# Side-chain swaps in a nanobody against a Bacillaceae VOC domain protein

The nanobody covers a helix and the loop that follows it on a VOC domain-containing protein from Bacillaceae, and reaches across to a neighbouring hydrophobic patch.

Target sequence: MAFKIELFVIDLHQSIHFYQEILGCSLMKQGENSALFKNEDTFLLLTGESILDEDHYFKKRNLANKGVGVELILSVDDVNDHYEQITKVALGVIESPIKHQSWGATDFRVIDPDGYYIRLTSKG

Starting nanobody: EVQLVESGGGLVQPGGSLTLSCAASGFTFSDYHMAWYRQAPGKKRELVAGILVDGGAIYMDSVKGRFTISRDNAKNSVYLQMNSLRAEDTAVYYCAAVPVRGYGISLDYYYWGQGTLVTVSS

Predicted structure:
Amino acid sequence: MAFKIELFVIDLHQSIHFYQEILGCSLMKQGENSALFKNEDTFLLLTGESILDEDHYFKKRNLANKGVGVELILSVDDVNDHYEQITKVALGVIESPIKHQSWGATDFRVIDPDGYYIRLTSKG
Amino acid sequence: EVQLVESGGGLVQPGGSLTLSCAASGFTFSDYHMAWYRQAPGKKRELVAGILVDGGAIYMDSVKGRFTISRDNAKNSVYLQMNSLRAEDTAVYYCAAVPVRGYGISLDYYYWGQGTLVTVSS
Repeated sequence: MAFKIELFVIDLHQSIHFYQEILGCSLMKQGENSALFKNEDTFLLLTGESILDEDHYFKKRNLANKGVGVELILSVDDVNDHYEQITKVALGVIESPIKHQSWGATDFRVIDPDGYYIRLTSKG
Repeated sequence: EVQLVESGGGLVQPGGSLTLSCAASGFTFSDYHMAWYRQAPGKKRELVAGILVDGGAIYMDSVKGRFTISRDNAKNSVYLQMNSLRAEDTAVYYCAAVPVRGYGISLDYYYWGQGTLVTVSS
């Protein structure tokens, strides 16, 4: 059984840039209105929200507060290296600075172009 | 109207110190990350230091240990204390207000000051 997450996005090209170039995710395939990334056992599907008709569940719930109550957790090999690269080119995506947590993890938090909340954390 | 006004630039000898100040108006200061960028002649504008809405500071490696960024939300001001200045620190320094909402990838969405010149010359 494979876990897949689908995010509905305003600007697919901007979101592809964010996940591929800013976060360093691996793009597996790209369609006209979608892009599929792989992160370990999880697939991340980005879908342009313009394809949603007016009766769609997310359309009816107003997309203004996307991802409320959800945090995406991205485990990376070198959290410090990711933090340095991202702060140099995209300071404004940083929501929470890098910290060494009391339970041993090192992490920081970013916001994607649509407001989806992401924690980058050490593997382990 | 959004305004960012830098001050404190000048000519200083290597090893010297300067404090840059930026006074902000026209927006809710406490809702923005604040940053100092610099631009040397013929080079792209680059991040020097940032200070997040919660007070967390971020520094380029080349300035860590020499520069300190701080903010005073009551005075709508951000500061850059620059110590142990080197010739390579010579640049125009810009204050920036950085929106946190989803568009922080592009410098076009930042608010910018006019810049203040720092010259480090022996």

Numbering is sequential along each chain and follows no antibody scheme. At the start, binder His33 in CDR1 hydrogen-bonds to the backbone of target Ile94. In CDR2, Leu52 and Ile58 rest on target Pro97 and Thr87 respectively, while CDR3 Ile105 lies against target Phe18, Val93 and Pro113. Framework Asp61 sits near the like-charged target Glu84.

All structures and outcomes here are predictions, with no binding measurements behind them. Each step alters the binder and is compared with the reference, the best design so far.

## 1. Tyr110Arg

Tyr110Arg in CDR3 scores level with the reference and is not kept. The tyrosine only grazes target Leu91 and Gly92, and arginine finds no lasting partner, suggesting that this position contributes little.

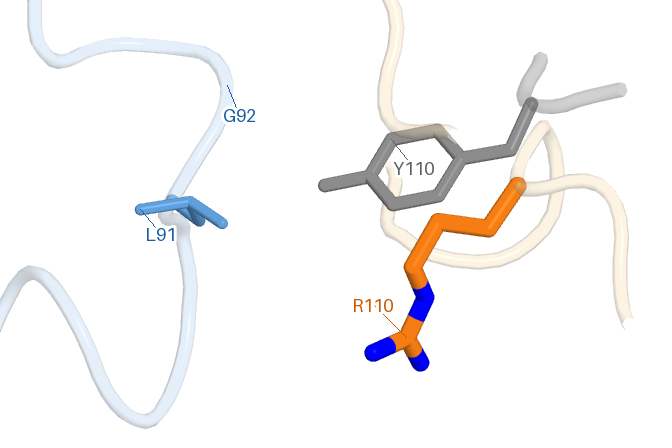
Tyr110Arg near target Leu91 and Gly92, with the old side chain gray, the new one orange and target residues blue. Here and below, any dashes link polar atoms that lie close in one sampled model; a bond that most other predictions lack is treated as absent in the text.

## 2. Ala35Tyr

Ala35Tyr in CDR1 comes out far behind in the prediction. Alanine lightly touches target Leu91, whereas the variant cannot be placed reliably on the target. There is probably no room for an aromatic ring.

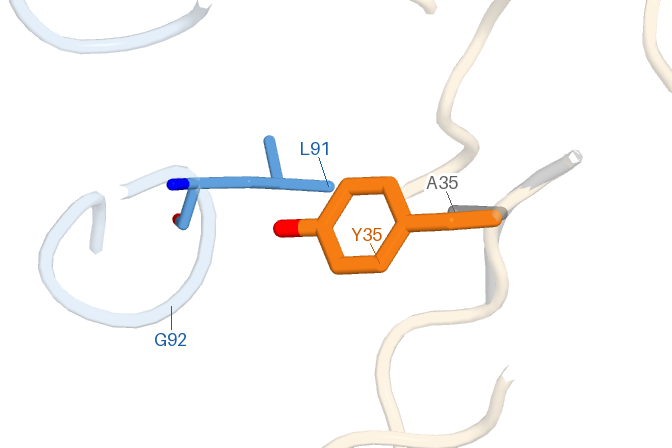
Ala35Tyr laid onto the earlier pose, with target Leu91 and Gly92.

## 3. Val100Met

Val100Met in CDR3 is predicted to be harmless, but brings no gain, so valine stays. Valine brushes target Gly92 and Ile94, methionine only Gly92. Small contact gains elsewhere come with the loss of binder Ile105's packing on target Phe18. Either nonpolar side chain appears adequate.

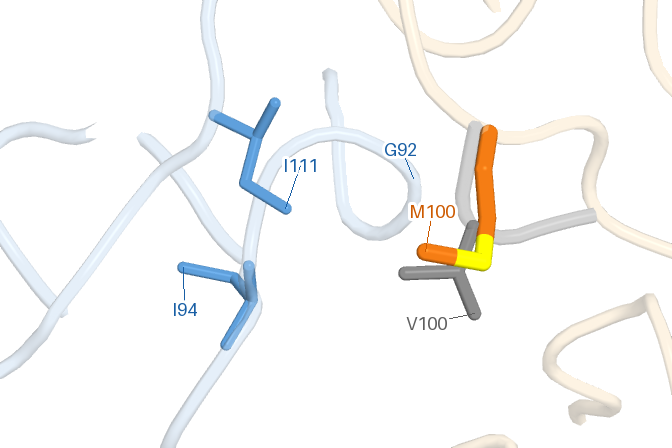
Val100Met with target Gly92, Ile94 and Ile111.

## 4. Arg101Tyr

Arg101Tyr in CDR3 comes out ahead and becomes the reference. Arginine has no stable contact here, while tyrosine packs against target Ile111 and forms a backbone-to-backbone hydrogen bond with target Gly92. Binder Ile105 leaves target Phe18. The ring may suit the nonpolar isoleucine and help seat the loop, although the backbone bond does not itself require tyrosine.

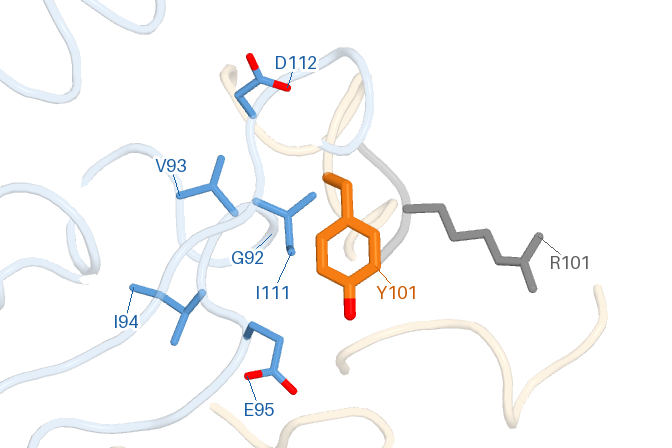
Arg101Tyr with target Gly92, Glu95, Ile111 and their neighbours.

## 5. His33Trp

His33Trp in CDR1 scores far below the reference. Histidine lies against target Gly92 and bonds to the backbone of target Ile94; with tryptophan, no dependable binding arrangement emerges. The larger ring probably cannot keep that close polar fit.

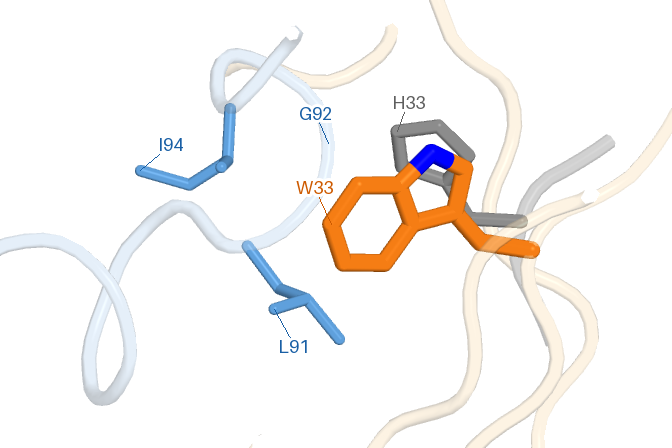
His33Trp with target Leu91, Gly92 and Ile94.

## 6. Leu52Val

Leu52Val in CDR2 ties with the reference, which keeps leucine. Both side chains pack against target Pro97, so a shorter aliphatic group seems sufficient. In the framework, Met60 loses contact with target Lys88, while binder Leu47 packs against that lysine and binder Asp61 forms a salt bridge with it, without net benefit.

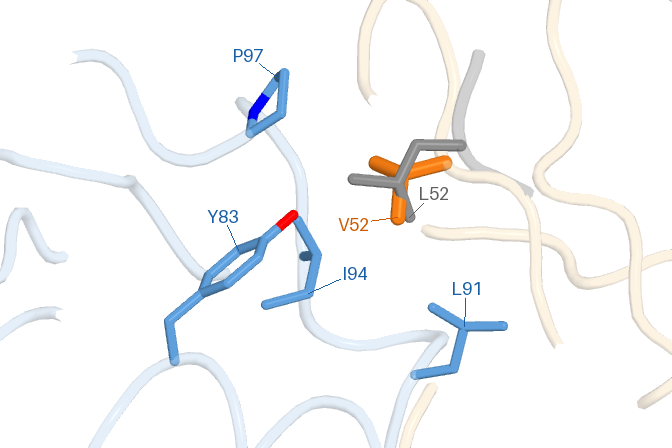
Leu52Val, with the old binder laid onto the new pose, beside target Tyr83, Leu91, Ile94 and Pro97.

## 7. Ile58Glu + Val98Trp + Gly104Leu

Ile58Glu + Val98Trp + Gly104Leu is far inferior by the score. In the reference, CDR2 Ile58 rests on target Tyr83 and Thr87, CDR3 Val98 rests on target Leu91, and CDR3 Gly104 skims target residues Ala90 to Val93. The variant has no reliable pose. Buried charge or added bulk could be responsible, but the swaps cannot be separated.

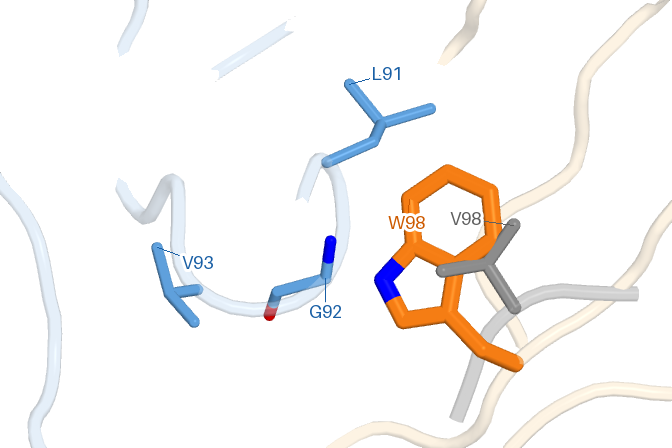
Val98Trp laid onto the earlier pose, with target Leu91, Gly92 and Val93.

## 8. Leu107Gly

Leu107Gly in CDR3 is predicted to be helpful and is carried forward. Leucine hardly reaches target Val89, and glycine makes no steady contact. Binder Ile105 shifts from target Val93 to Phe18 and Pro113, and binder Asp54 comes near the like-charged target Glu95. Removing a poorly buried hydrophobic group may let the loop settle differently.

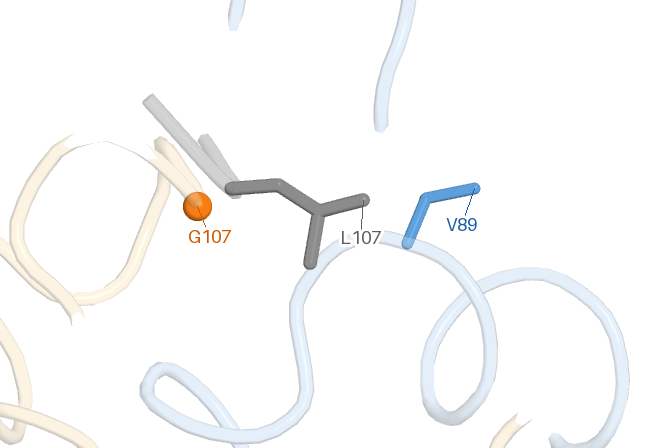
Leu107Gly beside target Val89.

## 9. Gly107Arg

Gly107Arg leaves the score about unchanged and is not adopted at this step. Arginine adds a hydrogen bond to the backbone of target Lys88, while binder Ile105 trades target Pro113 for His17. The position evidently has room for a long polar side chain, but the extra bond yields no net advantage.

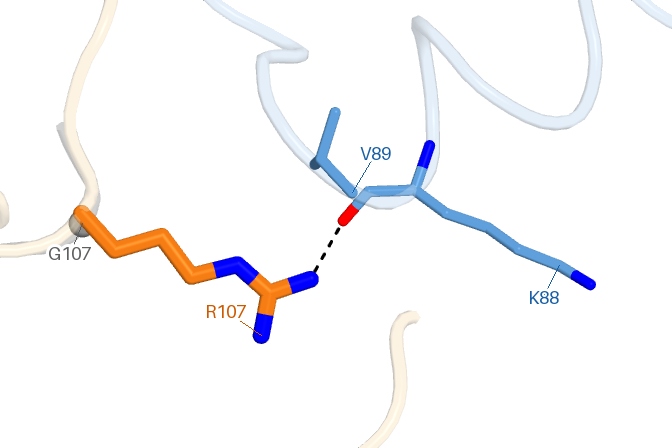
Gly107Arg with target Lys88 and Val89.

## 10. Val100Ser

With Val100Ser, the design falls far behind in the prediction. Both residues merely graze target Gly92, so the main differences lie next door. Binder Tyr101 loses its backbone bond to target Gly92 and its packing on target Glu95, and gains contact with target Gly115. Since methionine is tolerated, a larger nonpolar side chain at binder position 100 may support the loop's shape.

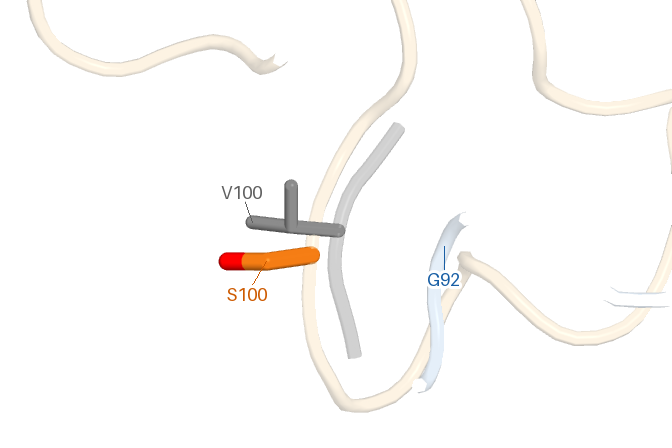
Val100Ser beside target Gly92.

## 11. Ile58Arg

Ile58Arg is predicted to be very harmful. Isoleucine packs against target Tyr83 and Thr87, and the arginine variant finds no convincing placement. A long, charged side chain probably fits poorly on this largely nonpolar patch.

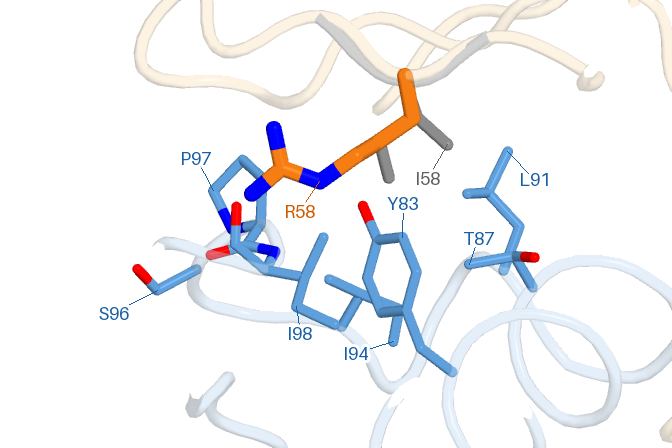
Ile58Arg laid onto the earlier pose, with target residues including Tyr83, Thr87, Ile94 and Pro97.

## 12. Asp54Asn + Gly102Asn + Gly107Arg

Asp54Asn + Gly102Asn + Gly107Arg scores above the reference, and all three swaps are kept. In CDR2, Asn54 replaces a like-charge pairing with hydrogen bonds to target Glu95, including its backbone. In CDR3, Asn102 retains glycine's backbone bond to target Gln14, and Arg107 bonds to the backbone of target Lys88. Binder Ile58 gains packing on target Ile94 and Pro97, while binder Ile105 loses target Pro113.

Relief of charge repulsion is a plausible explanation, particularly as Gly107Arg alone is neutral, but no variant isolates Asp54Asn.

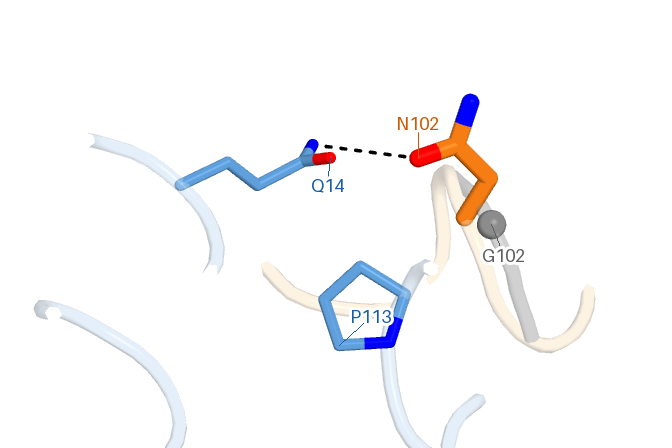
Gly102Asn with target Gln14 and Pro113.

## 13. Tyr110Ile

Tyr110Ile makes no clear difference to the score, and tyrosine remains. Its faint contacts with target Leu91 and Gly92 disappear. Binder Tyr103 gains packing on target His17 and Ala90, while binder Ile58 loses target Ile94 and binder Arg107 loses its bond to target Lys88. Position 110 again looks peripheral.

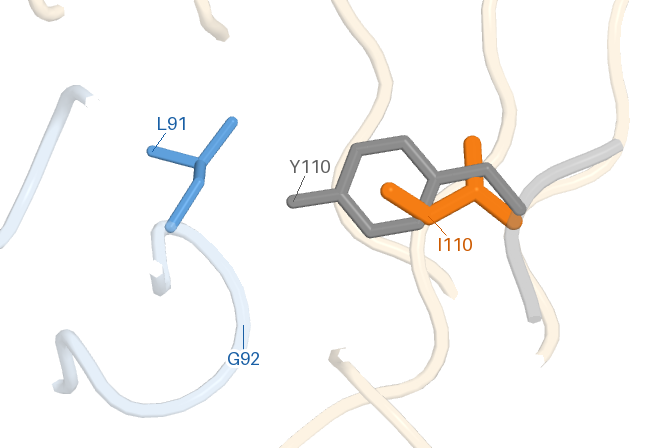
Tyr110Ile near target Leu91 and Gly92.

## 14. Asn102Asp

Asn102Asp comes out even with the reference and is not retained. The backbone bond to target Gln14 persists, and aspartate adds contact with target Pro113. A bond made through the main chain plausibly explains the tolerance.

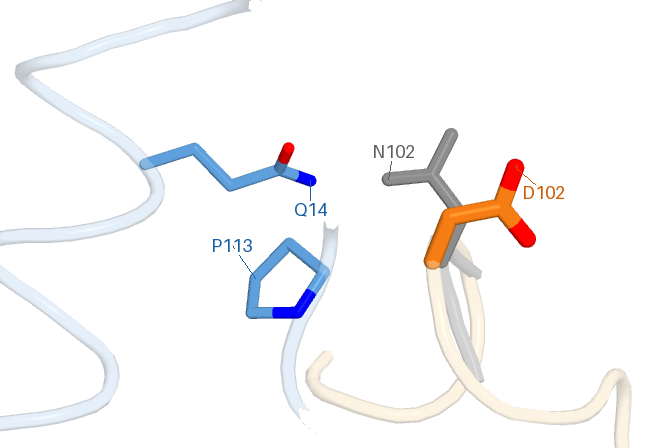
Asn102Asp with target Gln14 and Pro113.

## 15. Ile58Tyr

Ile58Tyr scores far below the reference. Isoleucine now nestles among target Tyr83, Thr87, Ile94 and Pro97, and the tyrosine variant cannot be positioned with confidence. Because an uncharged ring fares as poorly as arginine, size and shape probably matter here.

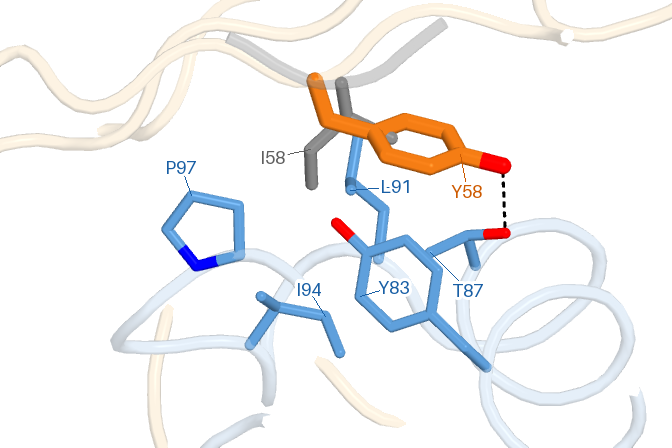
Ile58Tyr with target Tyr83, Thr87, Leu91, Ile94 and Pro97.

## 16. Ala57Pro + Tyr101Arg + Asn102Gly

Ala57Pro + Tyr101Arg + Asn102Gly is inferior by the score and is dropped. CDR2 Pro57 grazes target Pro97 as alanine does, and binder Gly102 keeps the bond to target Gln14. Binder Arg101 preserves tyrosine's contacts with target Gly92 and Ile111 and adds a bond to the backbone of target Asp114. These contacts do not explain the decline, and no single swap can be blamed.

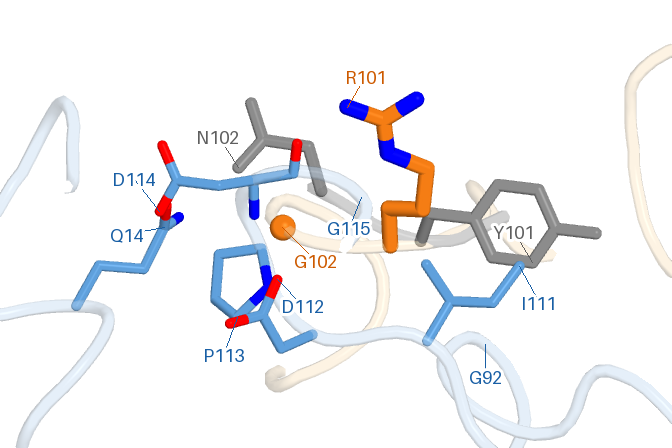
Tyr101Arg + Asn102Gly with target residues including Gln14, Gly92, Ile111 and Asp114.

## The final design and what the target favors

The best design is that of step 12, which differs from the start by Asp54Asn + Arg101Tyr + Gly102Asn + Leu107Arg. It comes out far ahead of the start, and its interface is predicted with moderate confidence.

Final nanobody: EVQLVESGGGLVQPGGSLTLSCAASGFTFSDYHMAWYRQAPGKKRELVAGILVNGGAIYMDSVKGRFTISRDNAKNSVYLQMNSLRAEDTAVYYCAAVPVYNYGISRDYYYWGQGTLVTVSS

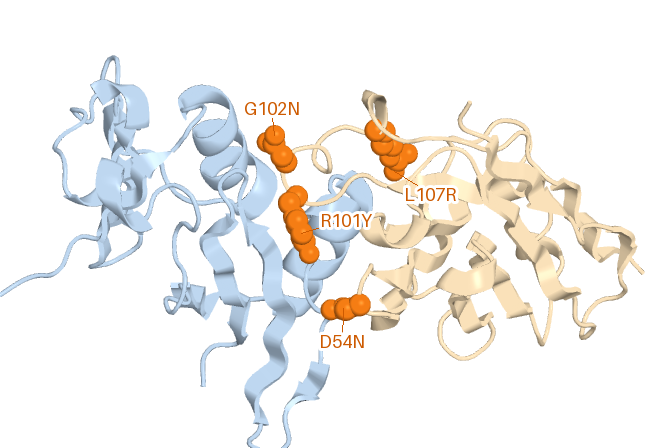
The final complex, with the target pale blue, the binder pale orange and side chains that differ from the start as orange spheres.

The predictions favor compact aliphatic side chains against the target's helix and following loop. Binder Ile58 sits among target Tyr83, Thr87, Ile94 and Pro97, binder Val98 covers target Leu91, and either leucine or valine at binder position 52 serves for target Pro97.

Around this packing, they favor hydrogen bonds to the target's backbone: binder His33 to Ile94, binder Tyr101 to Gly92, and a neutral binder Asn54 to the acidic Glu95. Tyr101 also covers target Ile111 and appears to need a nonpolar neighbour, valine or methionine, at binder position 100. Binder positions 102 and 110 are more permissive, and 107 does better with glycine or arginine than with leucine.

The changes to avoid in the binder, by these predictions, are bulkier rings at 33 and 35, charged or aromatic side chains at 58, and serine at 100.